# Nanobody design against a DUF488 family protein

The target is a DUF488 family protein from Eubacteriales.

Target sequence: MEIFTIGHSNYPYEKFISMIKKHDINCVVDIRETPYSKYNVQYNREAFKESLKKDNIAYIYMGNEFGAKRQTKESYNEEGYADFTKVIKEDIFLKGVERLKKGIEMGYKIVLLAAMQDPIRCHRSIMLGRYLNQNGFDIKYILHEGNLGNQNDIEESLLNK

Starting nanobody sequence: QVQLQESGGGLVQAGGSLRLSCAASGSTSGINYMGWYRQAPGKEREQVAGILDDGRTNYADSVKGRFTISRDNDTVYLQMNSLKPEDTAVYYCAAIEGSEDVVFDPPDYWGQGTQVTVSS

Computed backbone of the complex, before any changes:
């Protein structure tokens, strides 16, 4: 099951949309815990959804499922960080994975939206990508110029940093 | 409550066409997504095509280019062209209440189903 991921960074909407249209994306799944910024207002949830609608692209919010902040204390380690080995056991996380699978089965071509373009700087996106790649998804990273990286390419980049 | 009634099923030769209709009645104002699902004997029910209240559509890969979903008020149509024996199934109309954020969710309402049989 093919699935994409992208960070919106500070791109003008027109650049963002051109990058995802290269790959025939018709559904954006927003995984940001807080989909609002006073600096990148083009990506605030309501405005972004309306812009995508004009481009015939569906918008689904899944920040509760995949966002950085977890709803249960049990998913945090003693240092106060989310422990991804515990996150993947949450009912809400697993429900989110099933929703992604159903969307692909419905024929949607899905991109997971994060705020940061550089996946190396967003450990949550890397760990989610690893989980999905191990669980029947073929994850593709949409990079700075719209080119694709696979999970191995991104993880190898981490080893060289 | 919402009631869904399918019609238009039948027997058709491979390569042929059928048009399914689904009429929604009752408290339909909260329906934001209507779609077609199908279930072949011994298989799980699968999504075929869907349409949002603003006209945006989606199709399963197995039917892209052959099937077209459309909507006229509370009636949804599925035009099925270039039919294959693999398309043989009971076709169900379904509806989802709520916002676009629930489009991947299980449908809230189902019709009774209409049989489509494609002979080789």
């Amino acid at each position: 099951m093919e699935i994409f991921t992208i960070g919106h960074s500070n791109y003008p909407y027109e650049k963002f949309i051109s990058m995802i249209k290269k790959h025939d994306i018709n559904c954006v799944v927003d995984i940001r815990e807080t989909p609002y910024s006073k600096y990148n207002v083009q990506y605030n949830r309501e405005a972004f959804k309306e812009s995508l609608k004009k481009d015939n692209i569906a918008y689904i919010y899944m920040g509760n499922e995949f966002g950085a902040k977890r709803q249960t204390k049990e998913s945090y380690n003693e240092e106060g960080y989310a422990d991804f080995t515990k996150v993947i056991k949450e009912d809400i996380f697993l429900k989110g994975v099933e929703r992604l699978k159903k969307g692909i089965e419905m024929g949607y071509k899905i991109v997971l939206l994060a705020a940061m373009q550089d996946p190396i700087r967003c450990h949550r996106s890397i760990m989610l990508g690893r989980y999905l790649n191990q669980n029947g998804f073929d994850i593709k990273y949409i990079l700075h110029e719209g080119n694709l990286g696979n999970q191995n390419d991104i993880e190898e980049s981490l080893l060289n940093k | 409550q919402v009631q869904l009634q399918e019609s238009g099923g039948g027997l058709v030769q491979a390569g042929g066409s059928l048009r399914l209709s689904c009429a929604a009645s009752g408290s339909t104002s909260g329906i934001n997504y209507m779609g077609w699902y199908r279930q072949a004997p011994g298989k799980e029910r699968e999504q075929v095509a869907g349409i949002l209240d603003d006209g945006r559509t989606n199709y399963a890969d197995s039917v892209k280019g052959r099937f077209t979903i459309s909507r006229d008020n509370d009636t949804v149509y599925l035009q099925m062209n270039s039919l294959k024996p693999e398309d043989t199934a009971v076709y169900y109309c379904a509806a989802i209440e709520g916002s676009e954020d629930v489009v991947f969710d299980p449908p809230d309402y189902w019709g009774q189903g209409t049989q489509v049989t494609v002979s080789s």

All structures and binding outcomes here are computed predictions, untested by experiment.

Trial 1. The starting nanobody is the first reference, and the edits are Asp101→Gln and Pro106→Gly in its CDR3. Asp101 forms a salt bridge with target Arg45 and backbone-mediated hydrogen bonds with target Tyr61 and Arg99, while Pro106 only grazes target Lys102. The variant comes out behind in the prediction. It has no reliable pose, but glutamine may be too long for the site, or glycine may loosen the loop.

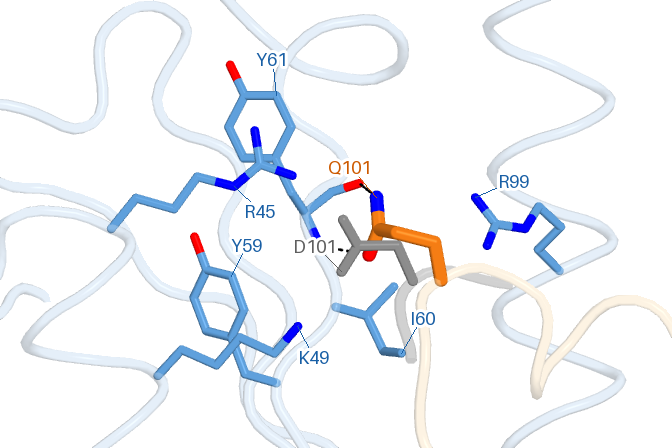
Asp101→Gln near target Arg45, Tyr61 and Arg99, with the old side chain gray, the new one orange and target residues blue. Throughout, dashed lines are the polar contacts of just the one model drawn; some don't hold up in repeat predictions, and the text doesn't count them.

Trial 2. The edit is Phe104→Trp in CDR3. The phenylalanine sits in a largely nonpolar pocket lined by target Cys27, Ile60, Met62, Arg99, Gly103, Tyr108 and Ile110. Predicted affinity is far lower, and the nanobody can no longer be placed with confidence. Tryptophan is also aromatic, so the likely difficulty is fitting its larger ring system into the pocket.

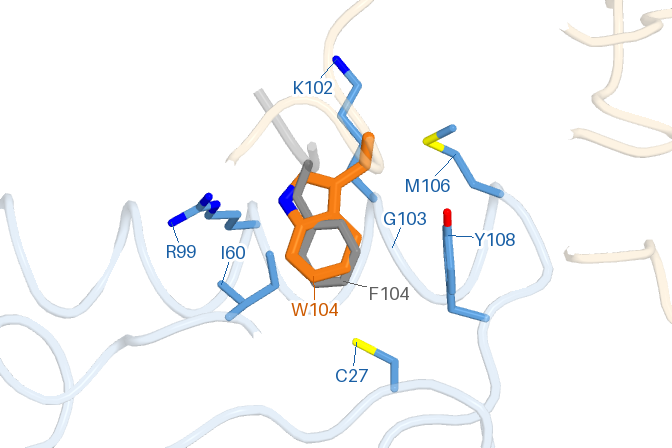
Phe104→Trp among target Cys27, Ile60, Gly103 and Tyr108.

Trial 3. Asp54→Asn and Asn58→Asp are made together in CDR2. Asp54 lies against target Lys53 in a salt bridge. Asn58 hydrogen-bonds to the backbone of target Met106 and to target Tyr108, on which it also rests. The pair is predicted to bind much worse, with no dependable pose. Weaker attraction to the lysine or a new charge beside the target backbone could each be responsible.

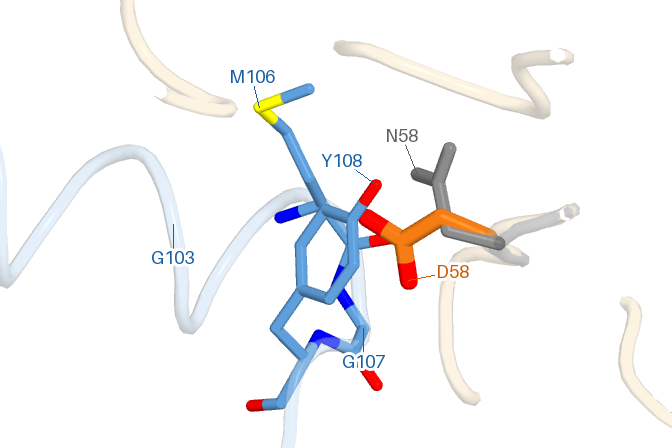
Asn58→Asp overlaid on the reference pose, near target Met106, Gly107 and Tyr108.

Trial 4. The edits are Arg56→Gly in CDR2 and Phe104→Ile in CDR3. Arg56 contacts target Asn56 and hydrogen-bonds to the backbone of target Ile57, while Phe104 fills the nonpolar pocket. This variant falls far behind in the prediction, and its placement is uncertain. Glycine removes a side chain and isoleucine lacks a broad, flat ring, so lost packing at either site is a plausible cause.

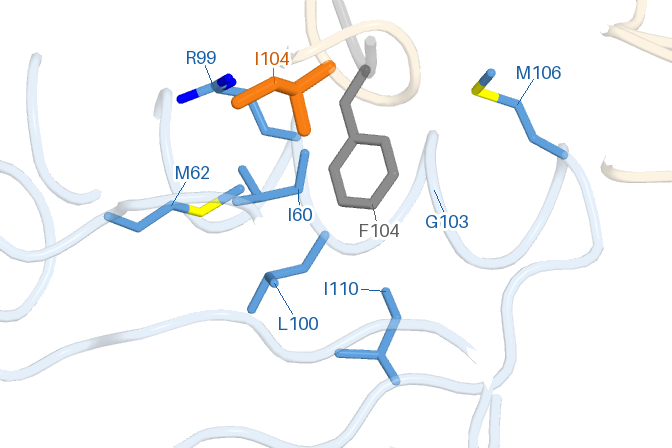
Phe104→Ile overlaid on the reference pose, among target Ile60, Met62 and Ile110.

Trial 5. Asp54→Ala removes the CDR2 carboxylate that pairs with target Lys53. The edit is expected to reduce affinity sharply. No convincing complex emerges, which suggests that this reference leans on the charge pair, although an effect on the shape of CDR2 is also possible.

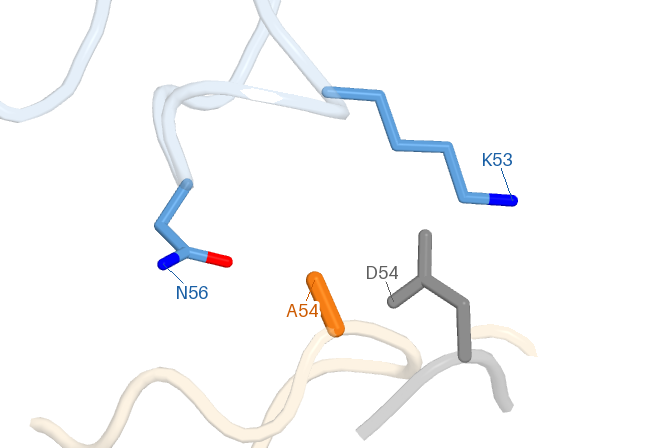
Asp54→Ala beside target Lys53 and Asn56.

Trial 6. CDR3 receives Asp101→Tyr and Pro106→Asp. Asp101 bonds with target Arg45, Tyr61 and Arg99, and Pro106 lightly touches target Lys102. The variant is a much poorer predicted binder, without a settled pose. A bulky ring may crowd the loop's approach to the target backbone, or the loop may need proline's rigidity.

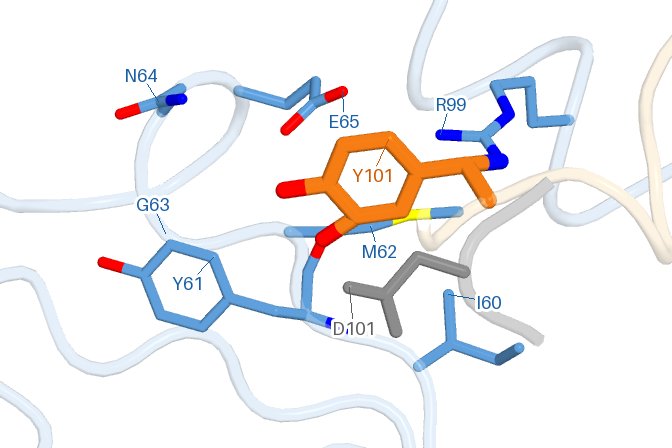
Asp101→Tyr near target Ile60, Tyr61, Met62 and Arg99.

Trial 7. Phe104→Trp is combined with Pro106→Ala, changing the nanobody's pocket residue and the proline near target Lys102. Predicted affinity is far below that of the reference, and no contacts can be trusted. Tryptophan alone gives a large loss in trial 2, and a small, less constrained residue nearby apparently does not make room for it.

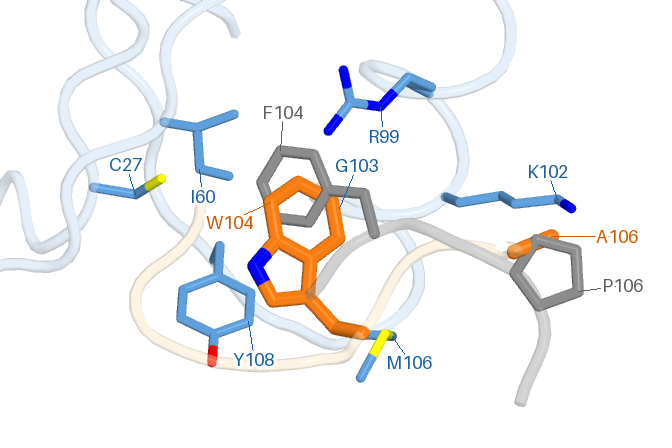
Phe104→Trp and Pro106→Ala with target Ile60, Lys102, Met106 and Tyr108.

Trial 8. The edits are Asn58→Met in CDR2 and Val102→Gln in CDR3. Asn58 hydrogen-bonds with target Met106 and Tyr108, whereas Val102 just brushes target Arg99. The combination is predicted to bind far worse and yields no clear pose. Methionine cannot reproduce the amide's hydrogen bonds, a likely cost, though the glutamine may contribute too.

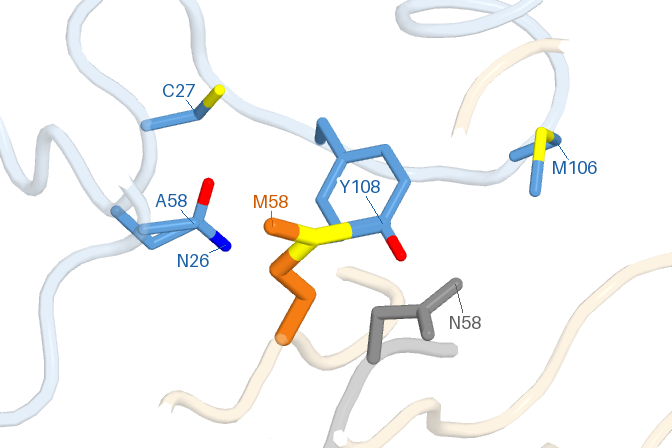
Asn58→Met near target Cys27, Met106 and Tyr108.

Trial 9. Asp54→Gln replaces the CDR2 salt-bridge partner of target Lys53 with a longer, neutral amide. It comes out far behind in the prediction, with its binding geometry unresolved. As with alanine, the probable cost is giving up a charge pair with nothing to compensate.

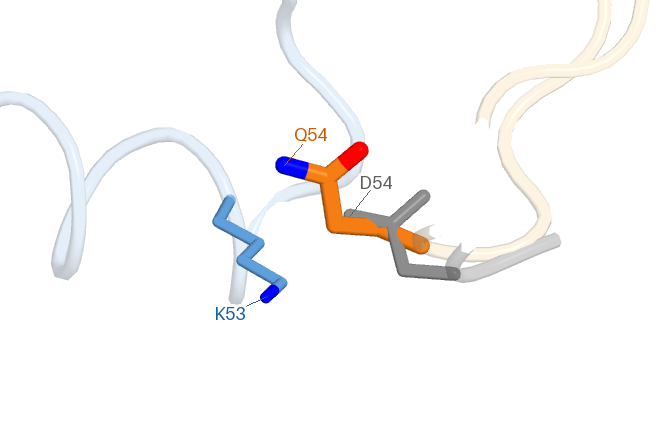
Asp54→Gln overlaid on the reference pose, beside target Lys53.

Trial 10. Pro106→Tyr changes a CDR3 residue whose only contact is a marginal one with target Lys102. Predicted affinity is much lower, and the pose is unreliable. So faint a contact does not explain the loss. Proline may instead hold the loop in shape, or tyrosine may be too bulky here.

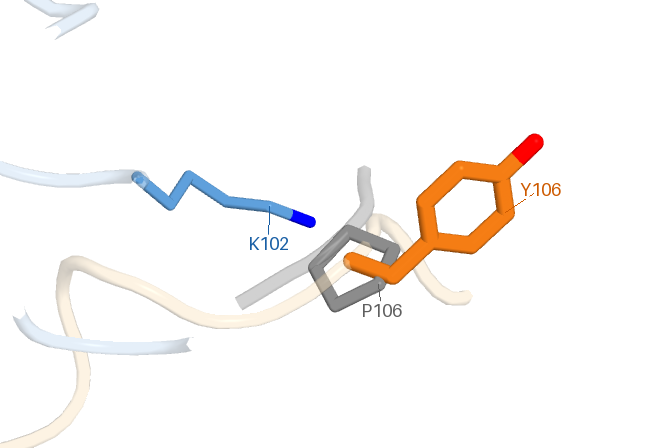
Pro106→Tyr beside target Lys102.

Trial 11. Val102→Ser changes a CDR3 residue whose only contact is a marginal one with target Arg99. The variant is predicted to bind better and becomes the reference. Serine touches that arginine just as lightly, so its contacts leave the gain unexplained. A small polar side chain may simply suit this part of the loop better than a branched, nonpolar one.

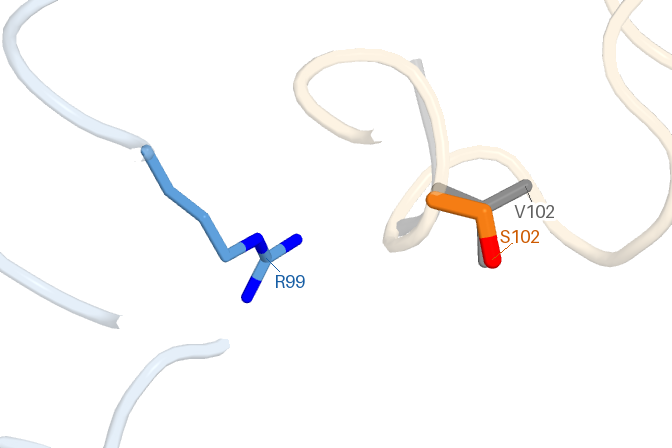
Val102→Ser beside target Arg99.

Trial 12. The edits are Asp101→Ile and Asp105→Glu in CDR3. Asp101 bonds with target Arg45, Tyr61 and Arg99. In this reference, Asp105 makes a salt bridge with target Arg99 and a backbone hydrogen bond to target Lys102. Together the edits are expected to reduce affinity greatly, and no firm pose results. Branched isoleucine may disturb the backbone bonding, or the longer glutamate may misplace its charge.

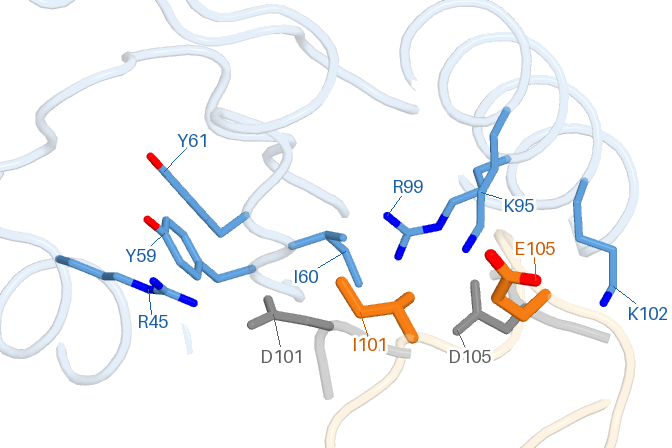
Asp101→Ile and Asp105→Glu overlaid on the reference pose, near target Arg45, Tyr61, Arg99 and Lys102.

Trial 13. Val103→Ile adds a carbon to a CDR3 side chain that, in the reference, only just reaches target Ile60, Met106 and Tyr108. Predicted affinity is higher, and the edit is carried forward. Isoleucine now sits against target Ile60 and Tyr108, probably filling nonpolar space that valine leaves open. Nearby, nanobody Glu100 gains contact with target Ala58 and loses a salt bridge with target Lys49.

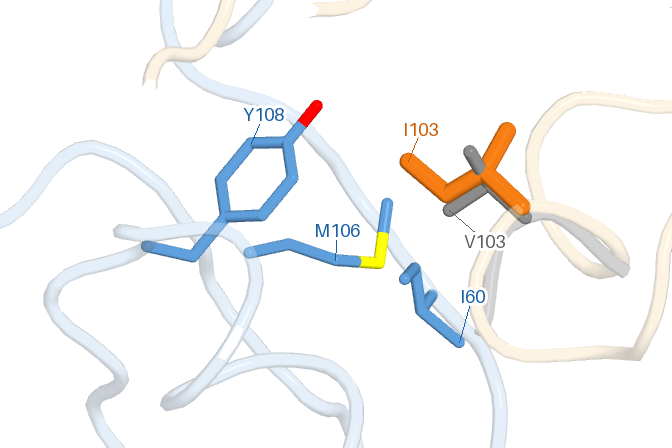
Val103→Ile with target Ile60, Met106 and Tyr108.

Trial 14. Glu100→Phe is paired with Asp105→Glu in CDR3. Glu100 lies against target Lys49 and Ala58 and hydrogen-bonds to the backbone of target Tyr59, while Asp105 pairs with target Arg99. The result is a far poorer predicted binder that cannot be placed reliably. A phenyl ring may be ill suited to the polar site, but Asp105→Glu is shared with trial 12 and could account for both losses.

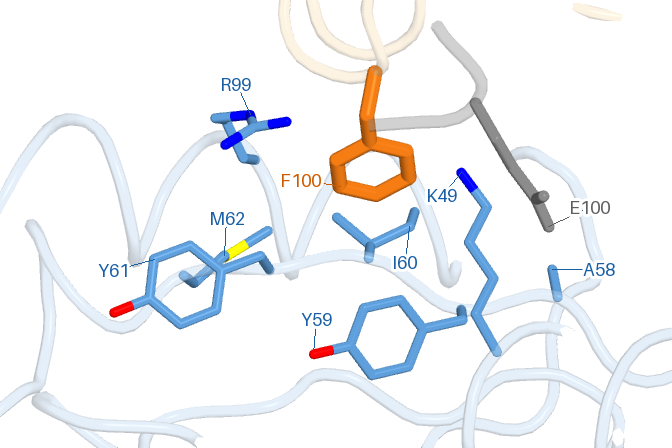
Glu100→Phe overlaid on the reference pose, near target Lys49, Ala58 and Tyr59.

Trial 15. The edits are Arg56→Lys in CDR2 and Phe104→Ser in CDR3. Arg56 rests on target Lys53 and Asn56 and bonds to the backbone of target Ile57. Phe104 occupies the pocket, here also touching target Met106. The variant is predicted to bind much worse, with no credible pose. Emptying the pocket seems the likelier cause, although lysine also lacks arginine's hydrogen-bonding geometry.

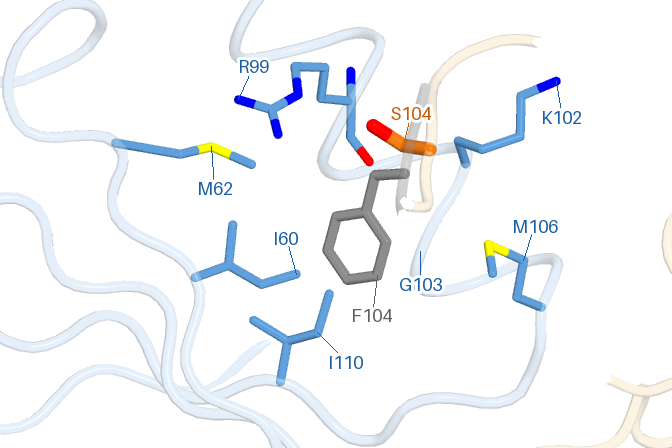
Phe104→Ser overlaid on the reference pose, among target Ile60, Met62, Met106 and Ile110.

Trial 16. Asp54→Gln in CDR2 is combined with Ser99→Asp in CDR3. Asp54 pairs with target Lys53, and Ser99 has no consistent target contact. The variant comes out ahead in the prediction, and both edits enter the reference. Gln54 makes no lasting contact, but nanobody Asp99 forms a salt bridge with target Lys49. Nanobody Arg56 gains packing against target Ile57 while lying near the like charge of target Lys53. Nanobody Asp101 adds packing against target Tyr61, and Glu100 leaves target Ala58. Since Asp54→Gln alone fares badly in trial 9, the new salt bridge plausibly compensates, though the reference has also changed since then.

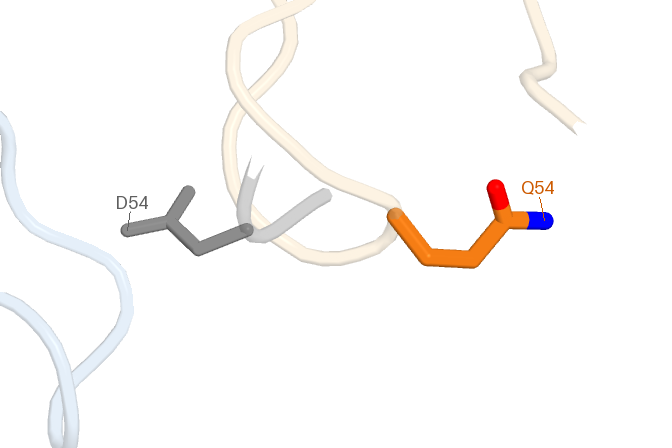
Asp54→Gln with the earlier nanobody overlaid on the new pose and no target residue near enough to draw.

Trial 17. The edits are Asp53→Gln in CDR2 and Phe104→Leu in CDR3. Asp53 merely skims target Lys53, while Phe104 fills the nonpolar pocket. Predicted affinity is far lower, and the complex is poorly defined. Leucine is hydrophobic but may not match the pocket as the ring does. Removing another acid from CDR2 could also matter.

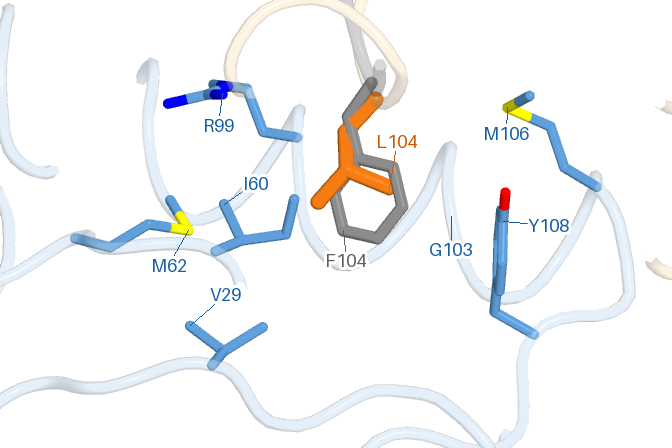
Phe104→Leu among target Val29, Ile60, Met62 and Tyr108.

Trial 18. Gly55→Gln in CDR2 accompanies Asp101→Ser in CDR3. Gly55 scarcely reaches target Asn56. Asp101 forms a salt bridge with target Arg45, lies against target Ile60 and Tyr61, and hydrogen-bonds with target Tyr61 and Arg99. The pair is expected to enhance affinity and is kept. Gln55 now rests against target Asn56. Ser101 gives up the salt bridge and the packing on target Tyr61, but retains the hydrogen bonds and the contact with target Ile60. Compactness may therefore matter more than charge at position 101, though neither edit can be credited alone.

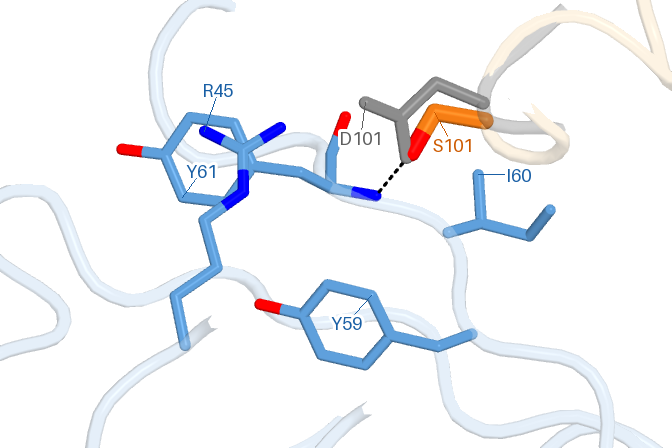
Asp101→Ser near target Arg45, Tyr59, Ile60 and Tyr61.

The best design is the one from trial 18, carrying Asp54→Gln, Gly55→Gln, Ser99→Asp, Asp101→Ser, Val102→Ser and Val103→Ile. It is predicted to bind far better than the starting nanobody, and its interface is modelled with confidence.

Final nanobody sequence: QVQLQESGGGLVQAGGSLRLSCAASGSTSGINYMGWYRQAPGKEREQVAGILDQQRTNYADSVKGRFTISRDNDTVYLQMNSLKPEDTAVYYCAAIEGDESSIFDPPDYWGQGTQVTVSS

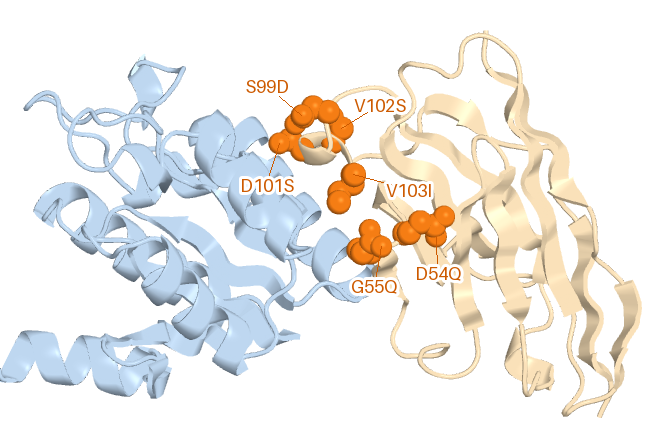
The whole final complex, with the target pale blue, the nanobody pale orange and side chains that differ from the start as orange spheres.

Against this target, the predictions favor a closely fitted hydrophobic center supplied by CDR3. Nanobody Phe104 fills the pocket between the target's strands and the helix bearing Arg99 and Gly103, and nanobody Ile103 extends the packing over target Ile60 and Tyr108. Nanobody Tyr33 in CDR1 and Gln47 in the framework, neither of them varied, lie against target Met106.

Around that center, the predictions favor acids facing the target's basic residues and polar groups along its backbone. Nanobody Asp99 pairs with target Lys49, and nanobody Asp105 with target Arg99. Nanobody Glu100, Ser101 and Asn58 hydrogen-bond to the backbone of target Tyr59, Tyr61 and Met106, respectively. The long polar side chains of nanobody Gln55 and Arg56 cover the target loop around Asn56, and serine is preferred to valine at nanobody position 102. The salt bridges to target Lys53 and Arg45 can be given up, but each is lost in an improved design only alongside a new contact elsewhere.

The clearest things to avoid in the nanobody are tryptophan at 104, tyrosine in place of Pro106, and removing Asp54 without compensation. Smaller side chains at 104, larger ones at 101, phenylalanine at 100, glutamate at 105 and replacements for Arg56 or Asn58 also accompany lower predicted affinity, but only in paired edits, so those warnings are less certain.